Scientist: An arginine stands beside a patch of nonpolar side chains on the helices of our target, the bacterial phosphocarrier protein HPr. The binder is an antibody Fv.

Target: MIKQEITVSNQYGIHARPAALIAKTAGKFVADVWLEKDGVTVNAKSILNVMTLAADHGEKIRIGAQGDGEKQAVDELVLLFDSGFNENSPQKEQK

Starting design: VH: EVQLVESGAEVKKPGSSVKVSCKASGYTFNKYMMHWVRQAPGQGLEWMGGIIILLDFTYYAQKFQGRVTITADESTSTAYMELSSLRSEDTAVYYCARPESEYVYGLGVWGQGTTVTVSS VL: QSALTQPASVSGSLGQSVTISCTGTSSDVENMLGISWYQQHPGKAPNLMIYETTRISGVSNRFSGSKSGNTASLTISGLQAEDEADYYCSSETVDLIVVFGGGTKLTVL

Folding the sequences together gives this model.
């Protein structure tokens, strides 16, 4: 089991697109993968679960994983959070 | 048994609106997204939009933006799709569908389809 | 135009195998979650057969899914008369938009 704390760096926090990217990344791994905020734990492979976390810019969350691929899962999610889900450039937020 | 049961067939005139219902049973209604997909006669499947029921968050295909409204009533476990300013090109079968599971996003459960015919 | 391209039709003889392709551009595919395959018989709702490379519960092992680059493939082995249907690929994007391919009519000869 691996856990790592991260700060939400993107301007709008974890909304639909970041949640989908988290779920896509976590879904690549057999390991259990979760996010924790303020005593609440959500399944990182579920878009809906991740969105219910309601994590905003500047909030701290913990990434956890357990099982086959746990280190790679945490490492990739850390990179995804550190990139700000590529949302720190407003030109990429098109709908 | 997990089921989606849609409202009955409708015949509409151009310029009017239609509201199709989709009653869910056998599962926790707000645990899943609900999608609306239509199919014109002899044509392929066309996604119209969906709703994250727990968050009352809707999203639409650009083609239907401004003409479609998707809602859900948690008290009756029923989703709705309303399409306005109907045209003959809107003649189609309208399906509601939800994902197979929380982690498998393919649409595993479908309503039986609602035929909407738009004619003068 | 769909972001997912399928052949309009394929055919095969009883007992043979066929493969249906589903191709997107690199830029479109990188924003897709997973690819789904549906079978649709006339007058019926679509039936989810495969998500990514995993068969849905109850689906015959004659159906298999694979991916290589920007192309997903559905392979049906041991063709039977009831396999004659329309087949669709589909994916959800990271913006929660759902895309369907144009569909492939399978004729069993």
């Amino acid at each position: 089991m691996i856990k790592q704390e991260i700060t939400v760096s993107n301007q709008y926090g974890i909304h639909a697109r970041p949640a989908a990217l988290i779920a896509k990344t976590a879904g690549k791994f057999v390991a259990d993968v979760w996010l924790e905020k303020d005593g609440v734990t959500v399944n990182a492979k579920s878009i809906l679960n991740v969105m219910t976390l309601a994590a905003d810019h500047g909030e701290k969350i913990r990434i956890g994983a357990q099982g086959d691929g746990e280190k790679q899962a945490v490492d990739e999610l850390v990179l995804l959070f550190d990139s700000g889900f590529n949302e720190n450039s407003p030109q990429k937020e098109q709908k | 048994e997990v089921q989606l049961v849609e409202s009955g067939a409708e015949v509409k005139k151009p310029g009017s609106s239609v509201k199709v219902s989709c009653k869910a049973s056998g599962y926790t209604f707000n645990k899943y997204m609900m999608h609306w997909v239509r199919q014109a006669p002899g044509q392929g499947l066309e996604w119209m939009g969906g709703i994250i029921i727990l968050l009352d968050f809707t999203y639409y295909a650009q083609k239907f933006q401004g003409r479609v409204t998707i809602t859900a009533d948690e008290s009756t476990s029923t989703a709705y799709m309303e399409l306005s300013s109907l045209r003959s090109e809107d003649t189609a079968v309208y399906y509601c569908a939800r994902p197979e599971s929380e982690y498998v996003y393919g649409l595993g459960v479908w309503g039986q389809g609602t035929t909407v015919t738009v004619s003068s | 135009q769909s972001a997912l391209t399928q052949p309009a039709s394929v055919s095969g003889s009883l007992g043979q195998s066929v493969t249906i392709s589903c191709t997107g551009t690199s830029s479109d595919v990188e924003n897709m979650l997973g690819i789904s395959w549906y079978q649709q018989h006339p007058g019926k709702a679509p039936n989810l057969m495969i998500y990514e490379t995993t068969r849905i519960s109850g689906v015959s092992n004659r159906f298999s899914g694979s991916k290589s680059g920007n192309t997903a493939s559905l392979t049906i082995s041991g063709l039977q008369a009831e396999d004659e249907a329309d087949y669709y690929c589909s994916s959800e994007t990271v913006d929660l938009i759902v895309v369907f391919g144009g569909g492939t009519k399978l004729t069993v000869l």

Colleague: That is Arg17, which forms a salt bridge with VL Asp95. Antibody residues carry VH or VL, the rest are the target's, and numbering is sequential along each chain. All structures and binding effects here are model predictions, not experimental findings.

Scientist: In the model, does VL M32L tighten or loosen the starting complex?

Colleague: Neither; modelled binding is about the same. Both residues hydrogen-bond to Lys24 through the backbone, which probably makes the side chain secondary. The start remains the current lead.

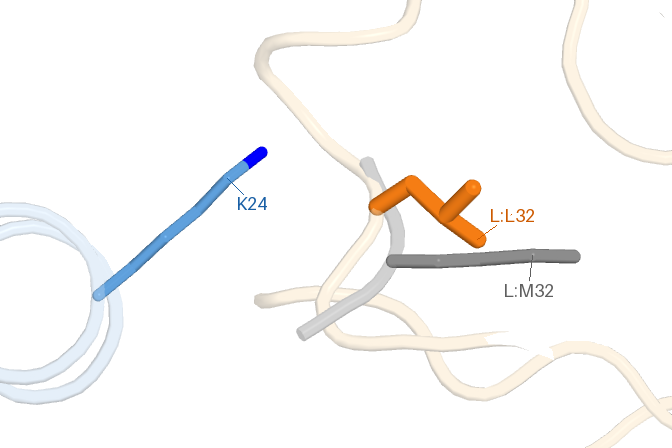
VL M32L beside Lys24, with the old side chain gray, the new one orange and the target's residues blue. Throughout, dashed lines are the polar contacts of just the one model drawn; the text goes by what most predictions agree on, which may be fewer bonds.

Scientist: Where does a mutant with VL E30G and VL V94I stand?

Colleague: Behind the current lead in predicted binding. VL Val94 rests against Ala20 and Leu21, while VL Glu30 grazes Lys24. The mutant cannot be placed reliably, so neither edit can be singled out.

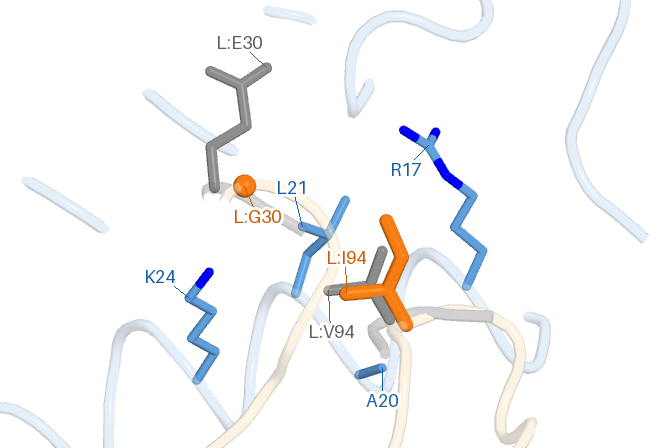
VL V94I and VL E30G with Arg17, Ala20, Leu21 and Lys24.

Scientist: What's the likely effect of VL M32W?

Colleague: Likely no real change. Even with tryptophan's bulk, the backbone hydrogen bond to Lys24 persists, again suggesting a tolerant position.

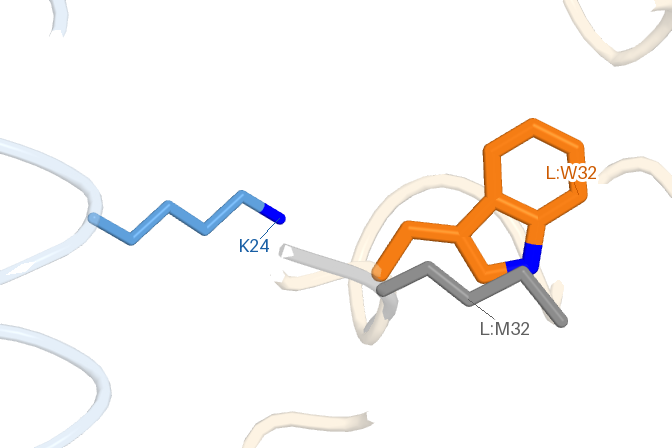
VL M32W beside Lys24.

Scientist: Is VL L33Y an upgrade?

Colleague: No, a large predicted downgrade. Leucine lies against Ala20 and Lys24, and with tyrosine no dependable pose emerges. The larger, more rigid side chain may fit poorly against this helix.

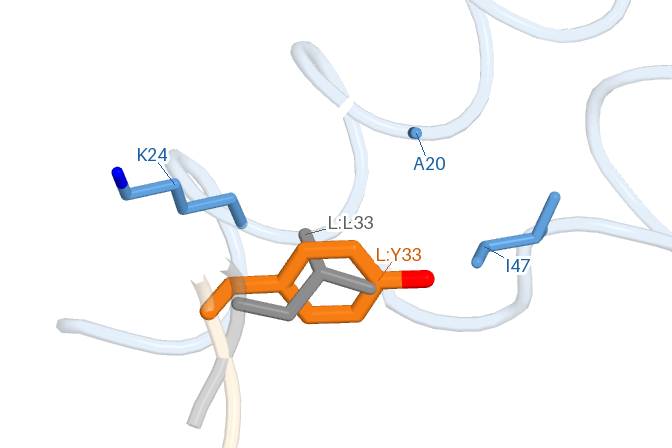
VL L33Y with Ala20, Lys24 and Ile47.

Scientist: If built, would a mutant with VH F57Q and VL L96V beat the current lead?

Colleague: Probably not; they're predicted to be even. VH residue 57 trades a faint contact with Ala16 for one with Met51, and VL residue 96 shifts its packing from Ile47 to Ala16. Neither edit is kept.

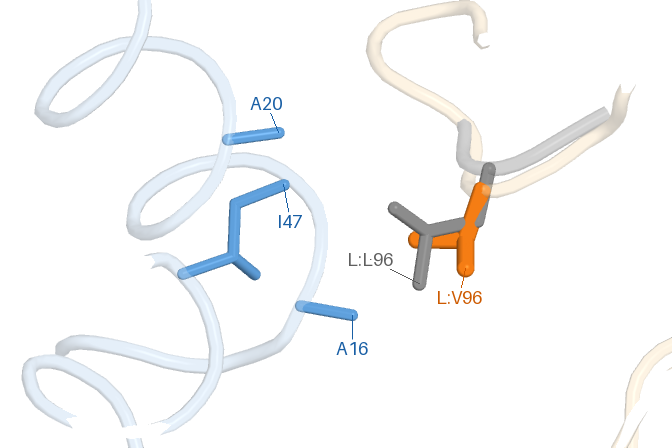
VL L96V with Ala16, Ala20 and Ile47.

Scientist: Any binding penalty from VH Y103E?

Colleague: None; it's a predicted bonus, and this mutant becomes the current lead. Tyrosine hydrogen-bonds to Asn43 and lies across Asn43, Lys45 and Ser46. Glutamate keeps the hydrogen bond and the Lys45 contact. Its negative charge plausibly suits that lysine, though no salt bridge appears.

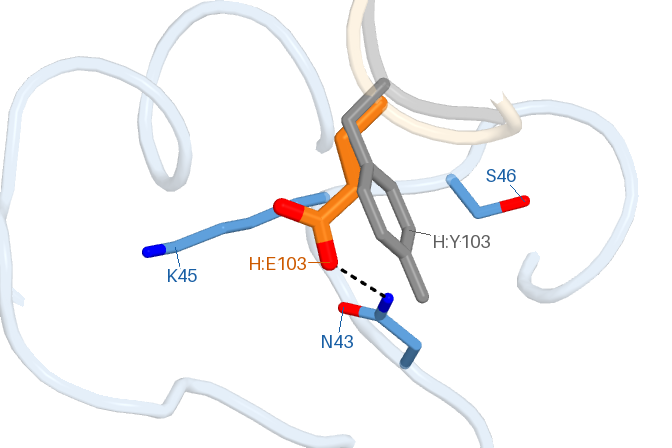
VH Y103E with Asn43, Lys45 and Ser46.

Scientist: Does VL V94W tighten or loosen the modelled complex?

Colleague: It loosens it greatly in the model. Valine sits against Ala20 and Leu21, whereas the tryptophan mutant has no trustworthy placement. The double ring may be too bulky there.

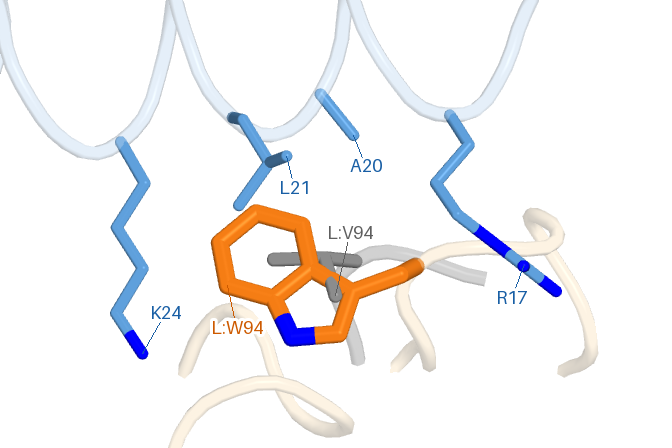
VL V94W with Arg17, Ala20, Leu21 and Lys24.

Scientist: Where does VH L55F stand against the current lead?

Colleague: Far ahead in predicted binding, so it is carried forward. Leucine contacts Met51, while phenylalanine reaches both Met51 and Thr52, and VH Phe57 now meets Met51 too. Broader cover of this helix seems to outweigh losing the VH Met33 contact with Leu48 and the VH Glu102 hydrogen bond to Asn49.

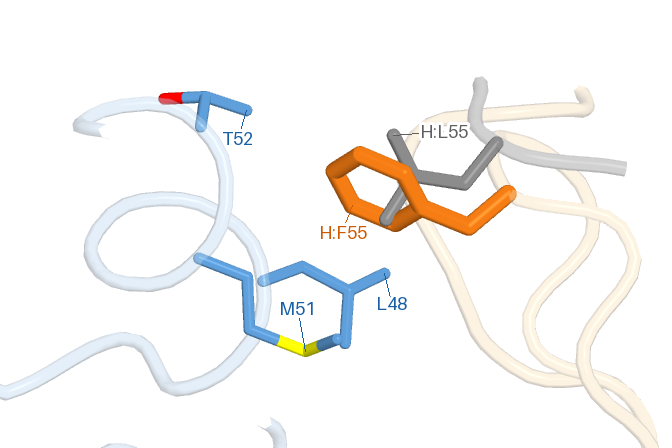
VH L55F with Leu48, Met51 and Thr52.

Scientist: What should we expect from VL L33S?

Colleague: A large predicted loss in binding. Serine keeps leucine's contact with Lys24 and adds a hydrogen bond to it. However, among other shifts, VL Met32 loses its backbone bond to Lys24, VL Val94 leaves Ala20, and VH Phe57 moves from Met51 to Ala16. Leucine may help seat the surrounding interface.

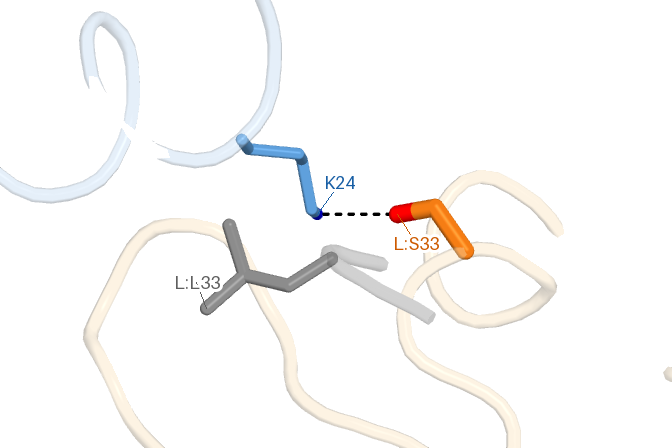
VL L33S beside Lys24, with the old binder laid onto the new pose.

Scientist: Is VH F57K with VL E92M an upgrade?

Colleague: Yes, a predicted upgrade, and both edits join the current lead. Lysine gives up phenylalanine's packing against Met51 and finds no steady partner. Methionine brushes Ile47, where glutamate has no lasting contact. Removing a charge near a nonpolar patch could help, but the contacts don't explain the gain or show which edit earns it.

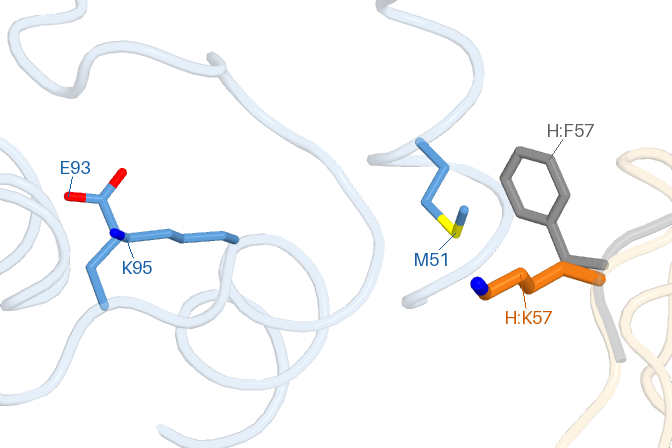
VH F57K with the target's Met51, Glu93 and Lys95.

Scientist: Would a VH N30M mutant outbind the current lead?

Colleague: Probably not; the model has them level. Asparagine and methionine both merely skim Leu48, so little seems to depend on either.

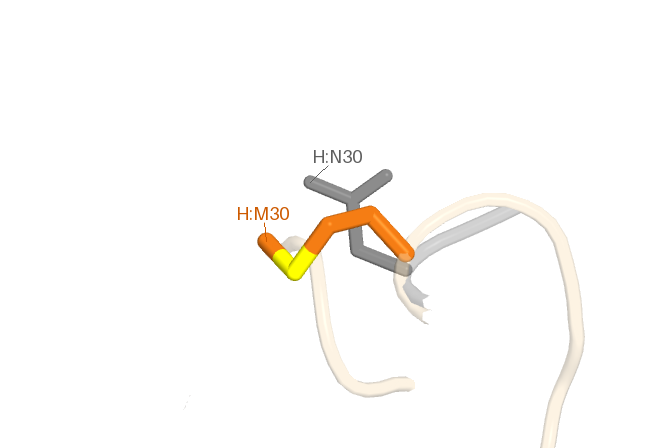
VH N30M, with no target residue close enough to draw.

Scientist: Any penalty from VH F55I with VL M92Y?

Colleague: Yes, a heavy predicted penalty. Isoleucine only grazes Met51 and loses Thr52, while VH Glu103 stops packing against Asn43. The new tyrosine does press more fully on Ile47. Losing the VH Phe55 ring is the likelier cause, given the earlier comparison with leucine, though the edits aren't separated.

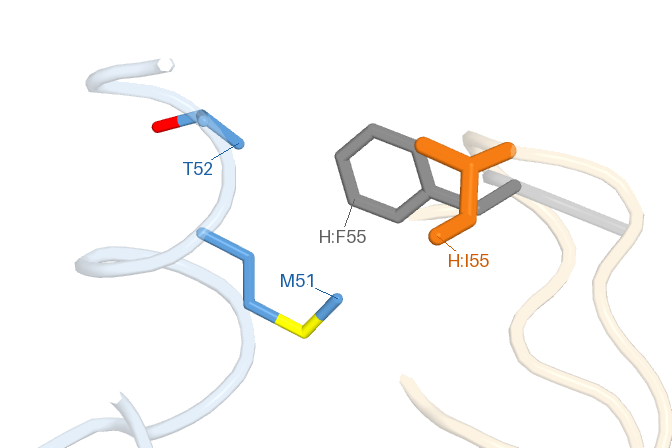
VH F55I with Met51 and Thr52.

Scientist: Do VH E103S and VL V94Y together tighten or loosen the complex?

Colleague: They loosen the modelled complex. Serine keeps the Lys45 contact but loses Asn43, hydrogen bond included. Tyrosine extends beyond Ala20 and Leu21 to Arg17 and Lys24. New hydrogen bonds form elsewhere, but VL Lys67 comes near Lys24, positive against positive. Either edit could be responsible, and added contacts need not mean a better fit.

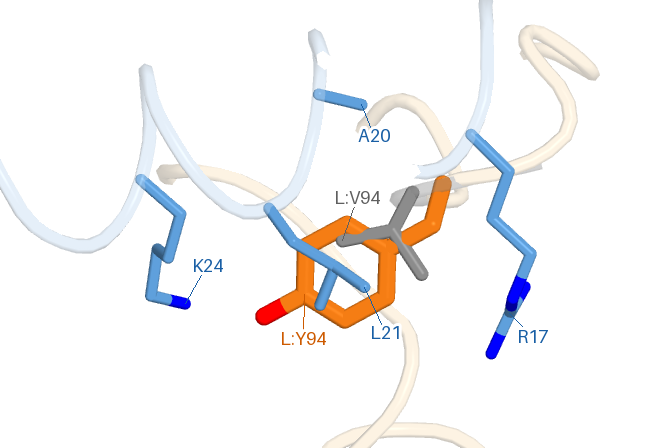
VL V94Y with Arg17, Ala20, Leu21 and Lys24.

Scientist: How does VH I53P compare with the current lead?

Colleague: Level in predicted binding. Neither isoleucine nor proline holds a contact with the target, and the loop apparently tolerates proline's constraint.

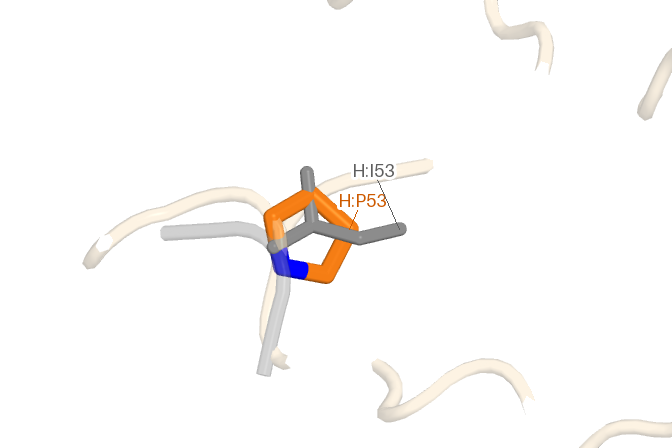
VH I53P, with no target residue within drawing range.

Scientist: What's the likely effect of VL L33Y with VL D95Q?

Colleague: A predicted loss in binding. Tyrosine keeps leucine's contact with Lys24, and VL Glu30 gains a backbone hydrogen bond there, but neutral glutamine reduces the Arg17 salt bridge to a glancing touch. Since VL L33Y alone fares badly on the starting design, the lost charge cannot take all the blame.

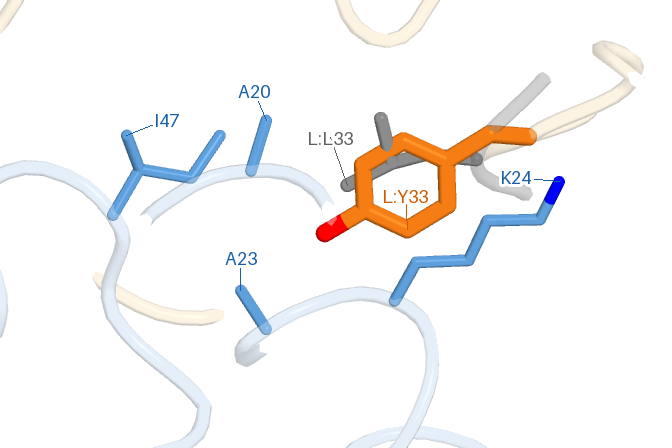
VL L33Y with Ala20, Ala23, Lys24 and Ile47.

Scientist: Is VH E100Q an upgrade?

Colleague: No, more of a sidegrade in the model. Neither residue engages the target steadily, so this charge appears dispensable.

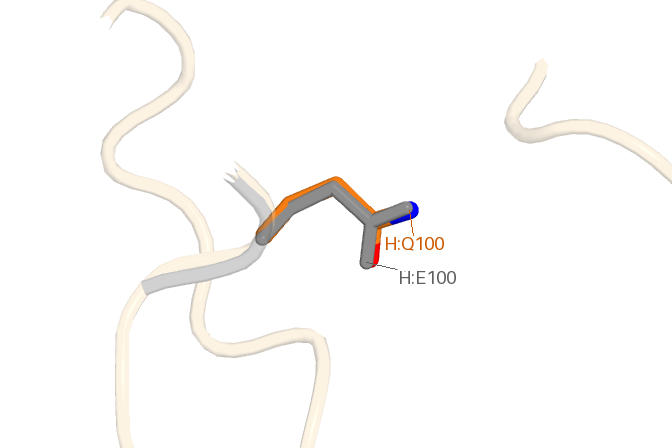
VH E100Q, with no target residue near enough to show.

Scientist: Would a mutant with VH K31W and VH E103D beat the current lead?

Colleague: Probably not; predicted binding is about even, so neither edit is kept. Tryptophan replaces lysine's faint Leu48 contact with packing against Asn49 and Thr52, and VH Glu102 gains hydrogen bonds to Ser46 and Asn49. Aspartate keeps the Asn43 hydrogen bond and Lys45 contact but loses packing against Asn43. Gains and losses may cancel, or all be small.

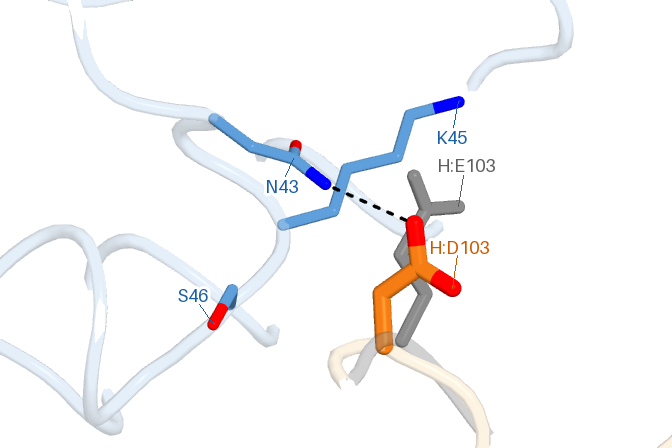
VH E103D with Asn43, Lys45 and Ser46.

Scientist: Any binding penalty from VH Y32R with VL D95P?

Colleague: Yes, a large predicted one, and the antibody docks differently. Proline loses the Arg17 salt bridge and only brushes Met51, while the new arginine loses tyrosine's light touch on Leu48. The missing bridge or a distorted loop could explain it, but neither edit is isolated.

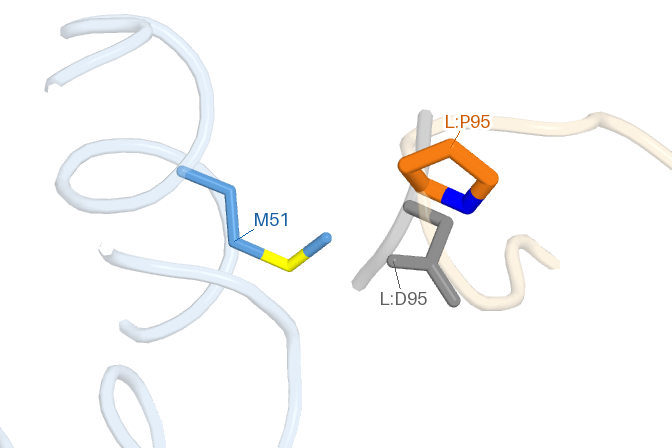
VL D95P with Met51, the old binder laid onto the new pose.

Scientist: Which design comes out best overall?

Colleague: The one carrying VH Y103E, VH L55F, VH F57K and VL E92M. It is predicted to bind far better than the start, with a confidently modelled interface.

Final design: VH: EVQLVESGAEVKKPGSSVKVSCKASGYTFNKYMMHWVRQAPGQGLEWMGGIIILFDKTYYAQKFQGRVTITADESTSTAYMELSSLRSEDTAVYYCARPESEEVYGLGVWGQGTTVTVSS VL: QSALTQPASVSGSLGQSVTISCTGTSSDVENMLGISWYQQHPGKAPNLMIYETTRISGVSNRFSGSKSGNTASLTISGLQAEDEADYYCSSMTVDLIVVFGGGTKLTVL

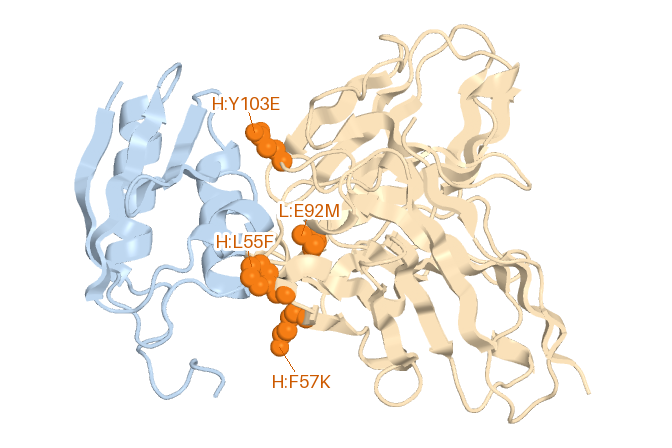
The whole final complex, target pale blue and binder pale orange, with side chains that differ from the start as orange spheres.

Scientist: So what does this target want from a binder?

Colleague: The predictions favor an aromatic ring at VH 55 over Met51 and Thr52, and an acidic side chain at VH 103 that hydrogen-bonds to Asn43 beside Lys45. VH Ile52 covers Leu48 and Met51, and VH Tyr105 bonds to the backbone of Lys45 and Ile47, though no mutant tests either. VH Lys57 and VL Met92 are favored as a pair.

Along the Arg17 helix, they favor modest aliphatic side chains, with VL Leu33 against Lys24 and VL Val94 against Ala20 and Leu21, plus VL Asp95 for the salt bridge. VL 32 bonds through its backbone and tolerates both replacements tried.

They argue against tyrosine or serine at VL 33 and bulky rings at VL 94. On the less certain evidence of paired edits, they also argue against giving up the ring at VH 55 or the negative charges at VH 103 and VL 95.